# Side-chain replacements in a minibinder against toxin CcdB

The target is toxin CcdB from Burkholderiales.

Target sequence: MARFDLYLNPNEDSRNSTPYVVDVQSDHVGSLPTRVVIPLRRSNLLGYTGAPSDLLPSFVIDGEDCFLDTPAMAAVPAGVLGKRIGSLGEFRGLIADARDRLFGGY

Starting binder sequence: ERELSEKEKERVRKKVKKLIDETARIMDLFIKGKYKSNEEFIKELRKVALRKLKVQEEYPKYFAIYEYELFLSQ

Here is the predicted structure of the unmutated complex.
């Protein structure tokens, strides 16, 4: 598994509202028992609000409009992530900027 | 990380649950239009995110265990 790999949400009960998770764990250490993931939620959850696209960037995945729910970042055991179904590696800058927006100043 | 007593484990679990619930509440308020600006929303989220980091630094093993349990229970 590699940083920015895309997986189905391992929790089947929330998969309707949150279809995917993306692995954002740094690759700089050897084997780790957990991975840090960010859920990708369906964009209709935001309603008509003008969502801050720097914190909550949007993606179309398998025809589904999703947003990165950066504040819901969580560690999960690596073994609960199933087969990789894709990658958001081409969007690494947007994902990194979202994390910086949450924790960085200004 | 040292082994915590059952009482200590429960205290940490409650701290982790509270932080997850606060993050969810802030998102719900944002969706309902309760914040005056995106900057106000992000400032509130940042406060909770920084508190999560402090608990994670203090209890890294137990933080991961309980965050995973609560992530799966949603």
């Amino acid at each position: 598994m590699a940083r920015f790999d895309l997986y189905l949400n391992p929790n089947e009960d929330s998969r309707n509202s949150t279809p995917y998770v993306v692995d954002v764990q740094s690759d700089h250490v050897g084997s780790l028992p957990t991975r840090v993931v960010i859920p990708l939620r369906r964009s209709n959850l935001l309603g008509y609000t003008g969502a801050p696209s720097d914190l909550l960037p949007s993606f179309v995945i398998d025809g589904e409009d999703c947003f990165l729910d950066t504040p819901a970042m969580a560690a999960v055991p690596a073994g609960v992530l199933g087969k990789r179904i894709g990658s958001l590696g081409e969007f690494r800058g947007l994902i990194a900027d979202a994390r910086d927006r949450l924790f960085g100043g200004y | 990380e040292r082994e915590l007593s059952e009482k200590e484990k429960e205290r940490v679990r409650k701290k982790v649950k509270k932080l997850i619930d606060e993050t969810a509440r802030i998102m719900d308020l944002f969706i309902k239009g309760k914040y005056k600006s995106n900057e106000e929303f992000i400032k509130e989220l940042r406060k909770v995110a920084l508190r999560k980091l402090k608990v994670q630094e203090e209890y890294p093993k137990y933080f991961a265990i309980y965050e995973y349990e609560l992530f799966l229970s949603q």

All structures and binding changes here come from a predictive model and its rating of the interface, not from experiments.

## The binder's helices and tail

Mutant 1 has leucine in place of Phe30 in helix 1 and phenylalanine in place of Glu39 in helix 2. The starting design, which is the first baseline, has no reliable placement on the target, so the old residues have no assignable contacts. The mutant is about equal by the score and is not kept. Its placement is also uncertain.

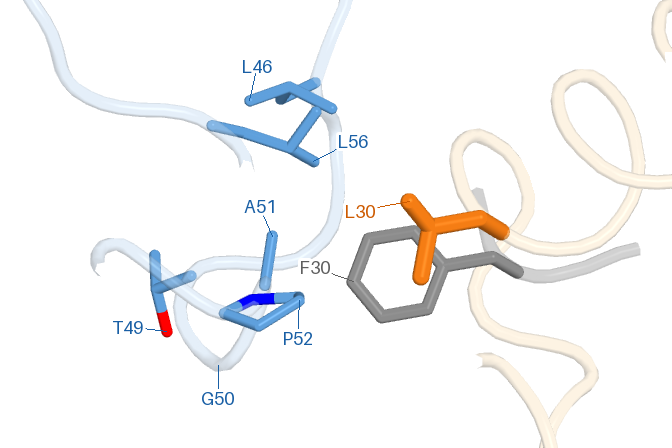
Leucine in place of binder Phe30, with target Leu46, Ala51 and Pro52; close-ups show the old side chain in gray, the new one in orange and target residues in blue. Only one of the repeated predictions is pictured each time, with dashes for its possible hydrogen bonds; some don't hold up in repeat predictions, and the text doesn't count them.

Mutant 2 carries methionine in place of Arg46 in helix 2 and arginine in place of Leu72 in the C-terminal tail, neither of which has known partners. It is less likely to bind, by the model. A positive charge has moved from helix to tail, but without a trustworthy pose the cause cannot be traced.

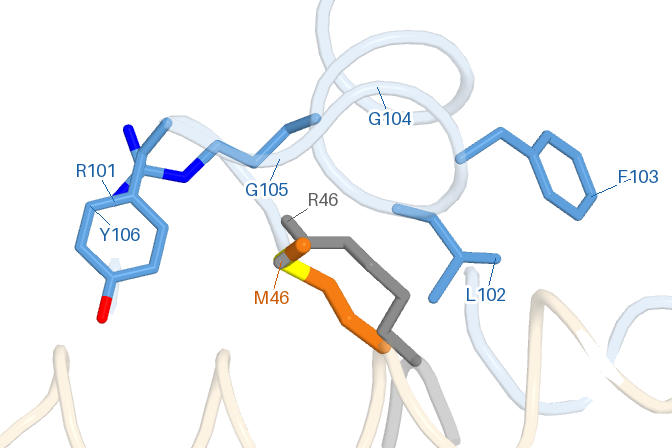
Methionine in place of binder Arg46, with target Arg101, Leu102 and Phe103.

Mutant 3 puts phenylalanine in place of Asn38 and threonine in place of Arg46, two helix 2 residues with undefined contacts. The modelled interaction gets weaker. The binder is still not reliably placed; removal of Arg46 is shared with mutant 2, but is isolated in neither.

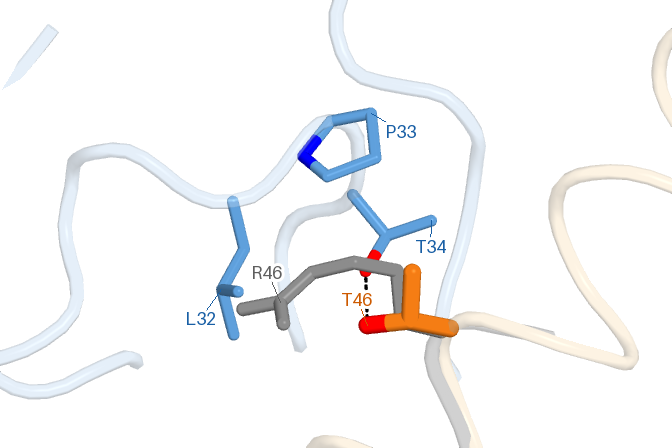
Threonine in place of binder Arg46, with the old binder laid onto the new pose beside target Leu32, Pro33 and Thr34.

Mutant 4 spans all three helices, with leucine in place of Met27, aspartate in place of Asn38, tryptophan in place of Glu39 and phenylalanine in place of Tyr68. The old contacts are again unknown. It is inferior by the score, and no dependable pose emerges to separate the four effects.

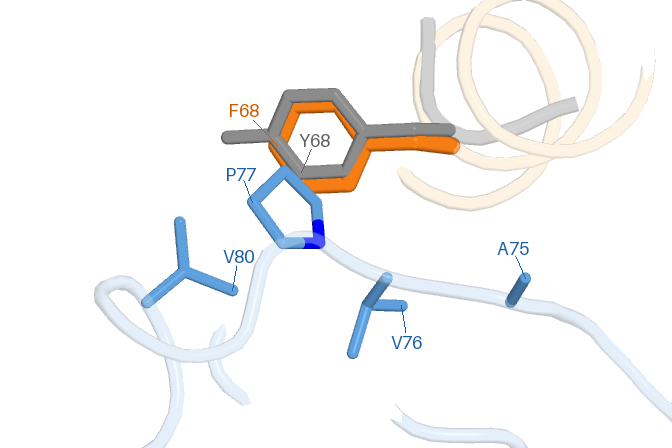
Phenylalanine in place of binder Tyr68, with target Ala75, Val76, Pro77 and Val80.

Mutant 5 has phenylalanine in place of Leu53 in helix 2 and tyrosine in place of Leu72, both without established partners. The pair is predicted to impair binding. The added rings produce no settled interface, and the starting design remains the baseline.

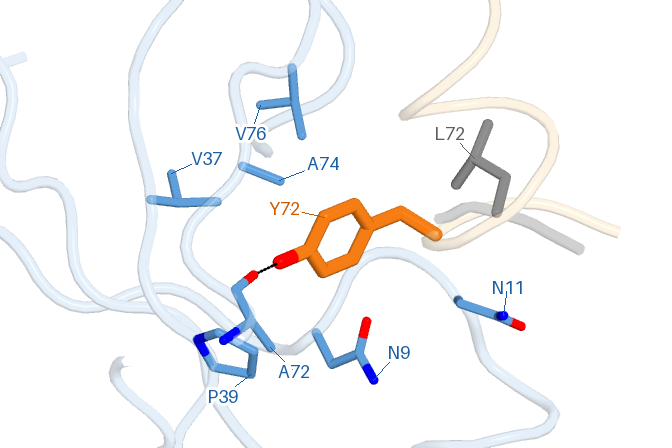
Tyrosine in place of binder Leu72, with target Asn11, Pro39 and Val76.

Mutant 6 has valine in place of Ile31 in helix 1 and tyrosine in place of Glu67 in helix 3; neither old residue has defined contacts. The modelled interaction gets much stronger, and both replacements enter the baseline. The binder now has a credible pose, with Val31 against target Leu46. Tyr67 hydrogen bonds to the backbone of target Ala72 and rests on target Ala74 and Val76. A ring tipped with a hydroxyl plausibly suits this nonpolar patch and its exposed backbone better than a carboxylate, though the two replacements are not separated.

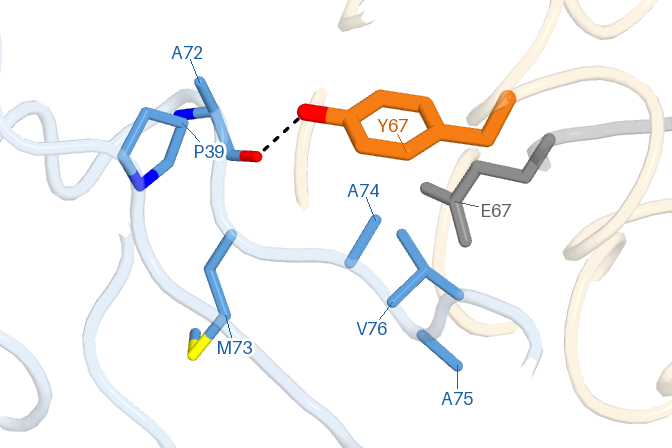
Tyrosine in place of binder Glu67, with target Ala72, Ala74 and Val76.

## The target's C-terminal helix and the stretch from Pro71 to Pro77

Mutant 7 has aspartate in place of Glu39, which forms a salt bridge with target Arg101, and valine in place of Ala49, which lies against target Leu102 and Phe103. The pair is predicted to destabilize the complex greatly. Both new residues keep those partners, but binder Thr23 leaves target Pro71, binder Phe63 leaves target Ala74, and binder Leu72 loses its backbone hydrogen bond to target Asn11. A bulkier residue at 49 or a shorter reach at 39 may shift the whole binder.

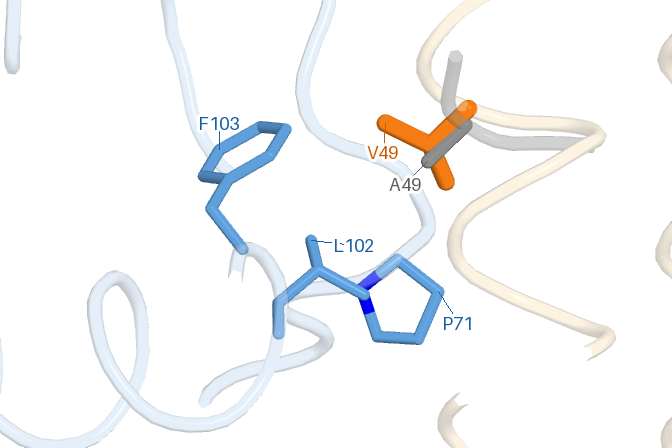
Valine in place of binder Ala49, with target Pro71, Leu102 and Phe103.

Mutant 8 places arginine at Val31, which contacts target Leu46, and alanine in place of Lys52, which hydrogen bonds to the backbone of target Pro71 and Met73. It is inferior by the score. Arg31 only grazes the leucine and Ala52 has no lasting partner, although binder Phe30 gains contact with target Gly50. A likely cost is the lysine's ammonium group, a good donor to backbone carbonyls.

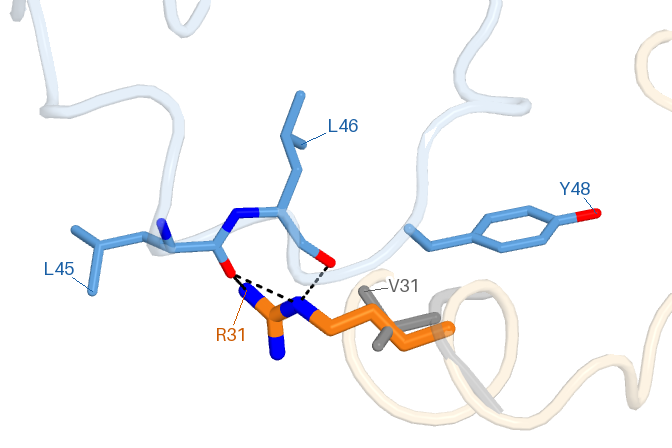
Arginine in place of binder Val31, with target Leu45, Leu46 and Tyr48.

Mutant 9 has glutamate in place of Ile65 in helix 3, which brushes target Pro77, and asparagine in place of Gln74, which brushes target Asn11, Asp13 and Ser14. Predicted binding is essentially unchanged, and the baseline stands. Glu65 remains marginal to the proline, Asn74 skims target Ser14 and Arg41, and binder Tyr68 gains contact with target Pro77. Both positions appear peripheral in this pose.

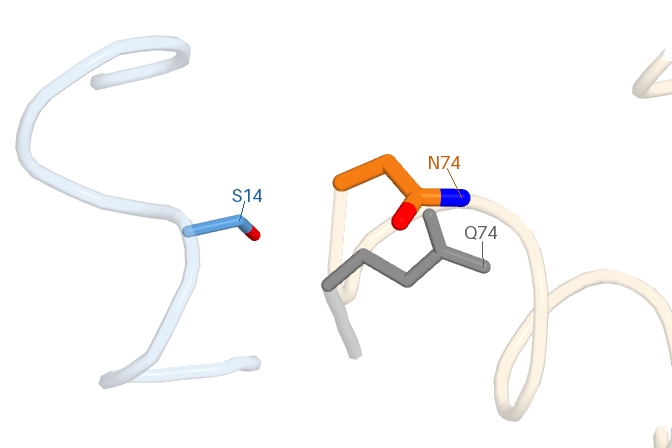
Asparagine in place of binder Gln74, with target Ser14.

Mutant 10 carries lysine in place of Arg46 and glutamate in place of Lys52. Arg46 hydrogen bonds to the backbone of target Arg101 and Leu102 and lies against target Leu102 and Phe103, despite the nearby like charge of Arg101. Lys52 bonds to the target backbone at Pro71 and Met73. The mutant is far less likely to bind, by the model, and its placement becomes unreliable. Glutamate cannot donate to carbonyls, and lysine lacks arginine's broad array of donors, so two anchors may be compromised at once.

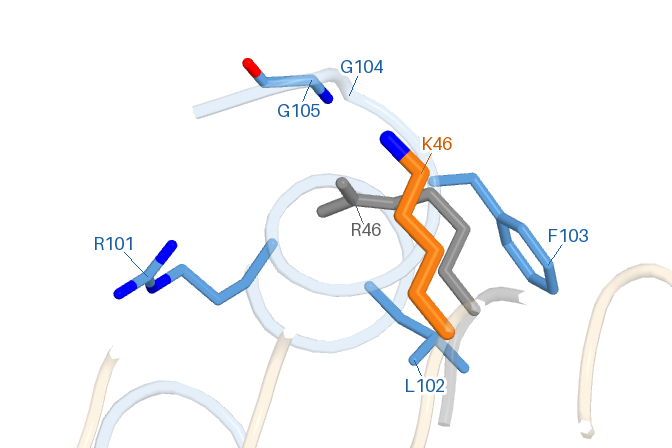
Lysine in place of binder Arg46, with target Arg101, Leu102 and Phe103.

## The tail and the central face of helix 2

Mutant 11 has asparagine in place of Phe71, which contacts target Pro39 and Ala72, and phenylalanine in place of Leu72, which contacts target Val21 and bonds through its backbone to target Asn11 and Ser14. The pair is predicted to impair binding severely. Asn71 only skims target Arg41 and Ala72, while Phe72 keeps the old contacts and adds target Pro39 and Val76. Binder Tyr68 also reaches target Val76, but binder Lys52 loses its bond to target Met73. The rearranged tail may disturb the neighbouring interface.

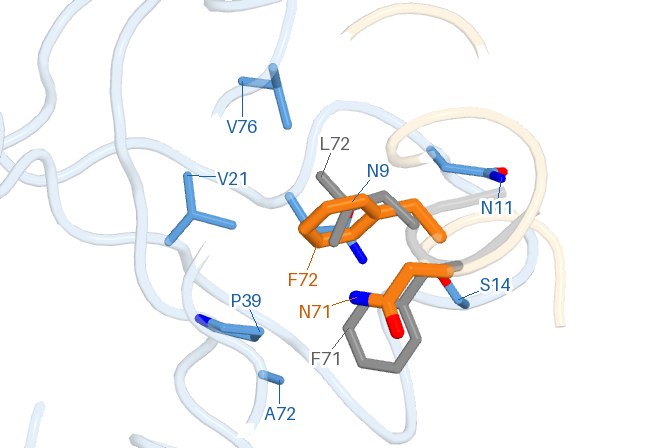
Phenylalanine in place of binder Leu72 and asparagine in place of Phe71, with target Asn11, Val21, Pro39 and Val76.

Mutant 12 has methionine in place of Gln56 in helix 2, which hydrogen bonds to the backbone of target Ala75, and glycine in place of Phe71, which rests on target Pro39 and Ala72. It is superior by the score and becomes the baseline. Met56 covers target Ala74 and Ala75, and Gly71 has no persistent contact. Binder Ala64 gains target Ala75, while binder Tyr68 meets target Asn11 and bonds to the backbone of target Pro10. A flexible glycine may let helix 3 settle closer, and loss of the ring alone probably does not explain mutant 11.

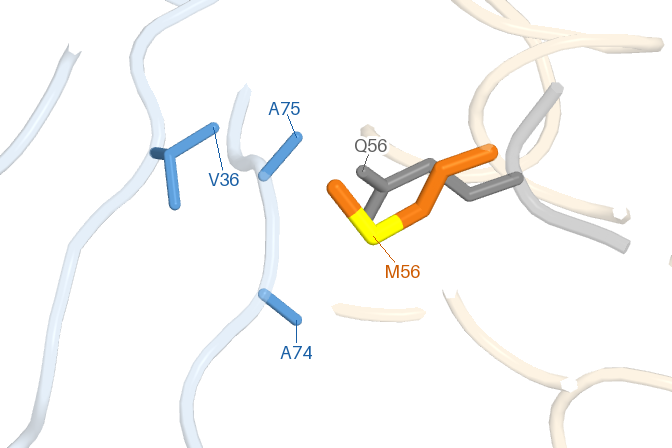
Methionine in place of binder Gln56, with target Val36, Ala74 and Ala75.

Mutant 13 puts methionine in place of Leu45 in helix 2, which contacts target Pro71, and leucine in place of Phe63 in helix 3, which contacts target Ala74. The modelled interaction gets much weaker. Met45 keeps the proline, but Leu63 merely grazes target Ala75, binder Met56 loses both alanines, and binder Tyr68 loses its bond to target Pro10. Binder Met27, Val31 and Phe41 gain target Leu56, Leu46 and Leu55, respectively, suggesting that the binder tilts toward those leucines at the expense of its other end.

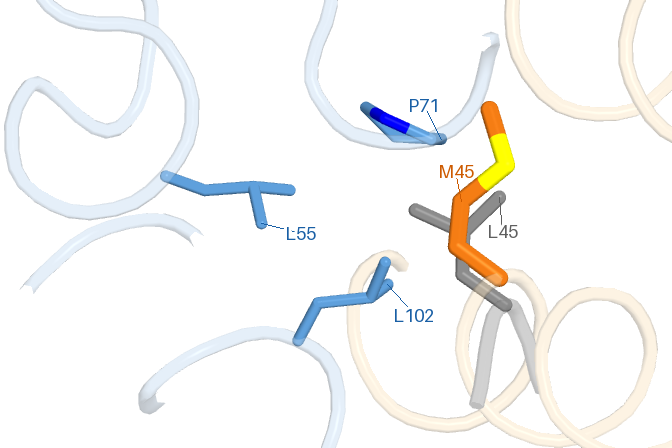
Methionine in place of binder Leu45, with target Leu55, Pro71 and Leu102.

Mutant 14 has isoleucine in place of Val31, leucine in place of Phe41, alanine in place of Leu53 and aspartate in place of Glu69. In the baseline, Val31 touches target Tyr48 and Thr49, Phe41 target Pro52, Leu53 target Phe103, and Glu69, faintly, target Asn11. The mutant is comparable by the score and is not kept. Ile31 retains the tyrosine and Leu41 the proline, while Ala53 and Asp69 have no regular partners. Binder Met27 and Phe30 pick up target Tyr48 and Gly50. Tolerance of the original isoleucine hints that Tyr67 mattered more in mutant 6.

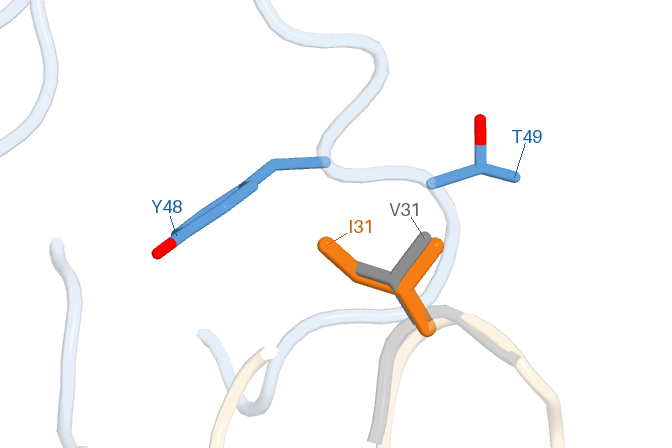
Isoleucine in place of binder Val31, with target Tyr48 and Thr49.

Mutant 15 has valine in place of Leu45, glutamate in place of Leu53, glutamine in place of Met56 and glycine in place of Ser73. The old residues contact, in turn, target Pro71, Phe103, the Ala74–Ala75 pair and, lightly, Asn11 and Ser14. The set is predicted to stabilize the complex, and all four are carried forward. Val45 and Glu53 keep their partners, Gln56 restores the bond to target Ala75, and Gly73 brushes target Arg41. Binder Met27, Val31 and Phe41 gain the same leucines as in mutant 13, while binder Phe63 loses target Ala74, and binder Tyr68 and Leu72 lose their respective bond and contact with target Pro10. The smaller valine may admit the leucine contacts while Gln56 holds the other end, but no replacement is isolated.

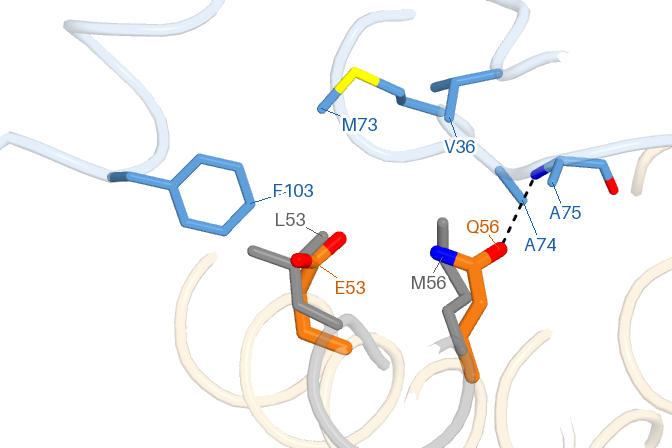
Glutamine in place of binder Met56 and glutamate in place of Leu53, with target Ala74, Ala75 and Phe103.

## The target strand at Ala74 to Pro77 and its surroundings

Mutant 16 has methionine in place of Tyr67, which bonds to the backbone of target Ala72 and covers target Ala74 and Val76, and aspartate in place of Gln74, which lies against target Arg41. It is markedly inferior by the score. Met67 keeps only target Ala74, and Asp74 bonds to target Ser17. Binder Lys52, Gln56 and Tyr68 lose hydrogen bonds to target Met73, Ala75 and Asn11, despite new contacts elsewhere. Methionine has neither ring nor hydroxyl, which may loosen this whole network.

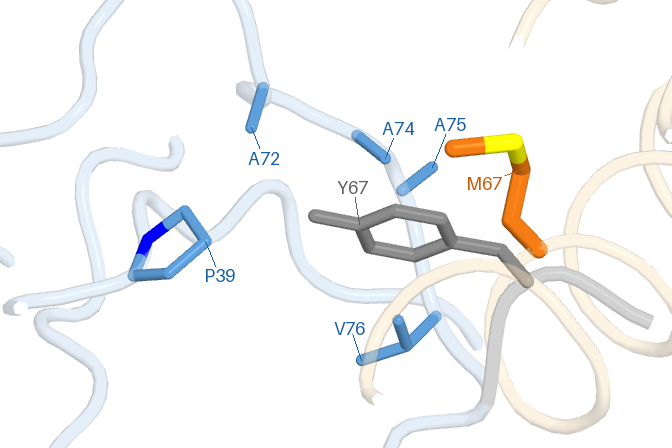
Methionine in place of binder Tyr67, with target Ala72, Ala74 and Val76.

Mutant 17 carries leucine in place of Phe63, now only grazing target Ala74, and glutamate in place of Ala64, which nestles against target Thr34, Ala75, Val76 and Pro77. The pair is predicted to destabilize the complex substantially. Leu63 meets target Thr34 and Ala75, Glu64 retains only the proline, and binder Gln56 and Tyr67 lose their bonds to the target backbone. A long, charged side chain probably does not fit the alanine's snug site, although Leu63 is also present in the unfavorable mutant 13.

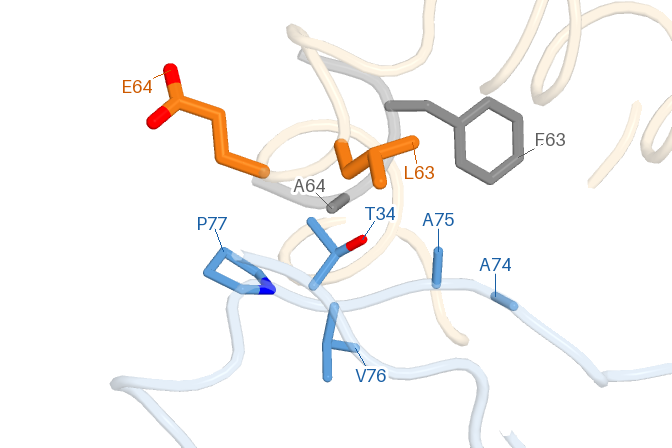
Glutamate in place of binder Ala64 and leucine in place of Phe63, with target Thr34, Ala75, Val76 and Pro77.

Mutant 18 has leucine in place of Gln56, which bonds to the backbone of target Ala75, and glutamate in place of Gln74, which contacts target Arg41. It is less likely to bind, by the model. Leu56 touches the alanine without a hydrogen bond, and Glu74 moves to target Ser14. Binder Phe63 regains target Ala74, and the backbone of binder Gly73 bonds to target Arg41. The lost glutamine bond may contribute, but methionine serves without it in mutant 12, so leucine's branched shape or the added acid may also matter.

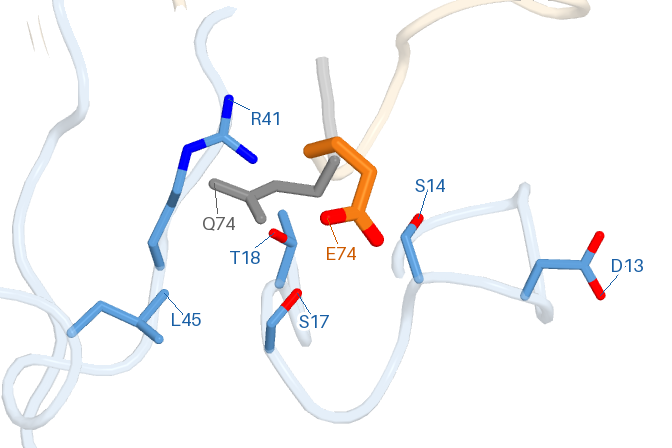
Glutamate in place of binder Gln74, with target Ser14, Ser17 and Arg41.

Mutant 19 has leucine in place of Val45, which contacts target Pro71, and tryptophan in place of Tyr67, which bonds to target Ala72 and covers target Ala74 and Val76. The modelled interaction gets weaker. Leu45 keeps the proline, but binder Thr23, Met27 and Phe41 lose target Pro71, Leu56 and Leu55, possibly because the larger residue holds the helices away. Trp67 rests on both alanines without the hydrogen bond or the valine contact. New contacts from binder Tyr68 to target Pro10 and from binder Gln74 to target Ser17 evidently do not compensate.

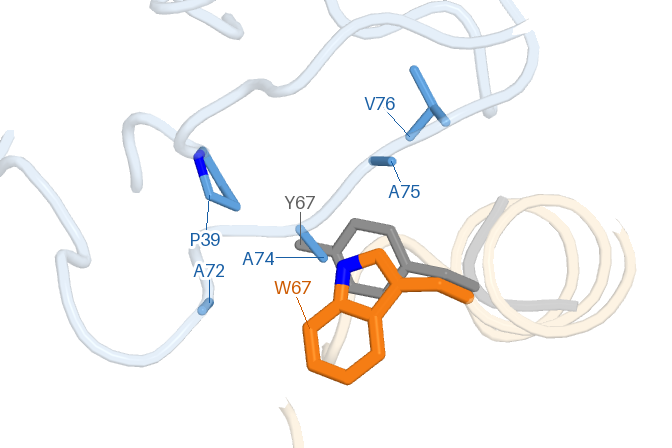
Tryptophan in place of binder Tyr67, with target Ala72, Ala74 and Val76.

## What the predictions favor

The best design is mutant 15, with a confidently modelled interface and predicted binding far above that of the start. It carries Val31, Val45, Glu53, Tyr67, Gly71 and Gly73, with the original Gln56 restored.

Final binder sequence: ERELSEKEKERVRKKVKKLIDETARIMDLFVKGKYKSNEEFIKEVRKVALRKEKVQEEYPKYFAIYYYELGLGQ

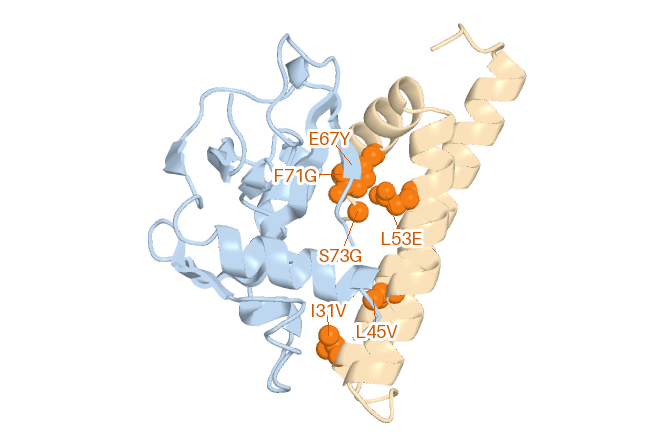
The final complex, with the target in pale blue, the binder in pale orange and side chains that differ from the start as orange spheres.

The predictions favor side chains that hydrogen bond to exposed target backbone. Binder Tyr67 bonds to target Ala72 while covering the adjacent strand, binder Lys52 reaches target Pro71 and Met73, and binder Gln56 reaches target Ala75. At the target's C-terminal helix, binder Arg46 bonds to the backbone of Arg101 and Leu102, and binder Glu39 forms a salt bridge with Arg101.

Around these anchors, the model prefers small residues at close approaches: binder Val45 on target Pro71, Ala49 on target Leu102 and Phe103, and Ala64 on target Ala75 to Pro77. Nonpolar binder residues at 27, 30, 31, 41 and 42 cover target Leu46, Pro52, Leu55 and Leu56. Binder Tyr68 meets target Pro10, Asn11 and Val80, and a tail with glycines at 71 and 73 offers backbone hydrogen bonds to target Ser14 and Arg41. Binder positions 53, 65 and 69 appear tolerant.

Since every mutant combines replacements, the cautions are inferences. The predictions disfavor replacing binder Tyr67, Lys52 or Arg46, enlarging positions 45, 49 or 64, and introducing leucine at 63, an aromatic ring at 72 or an acid at 74.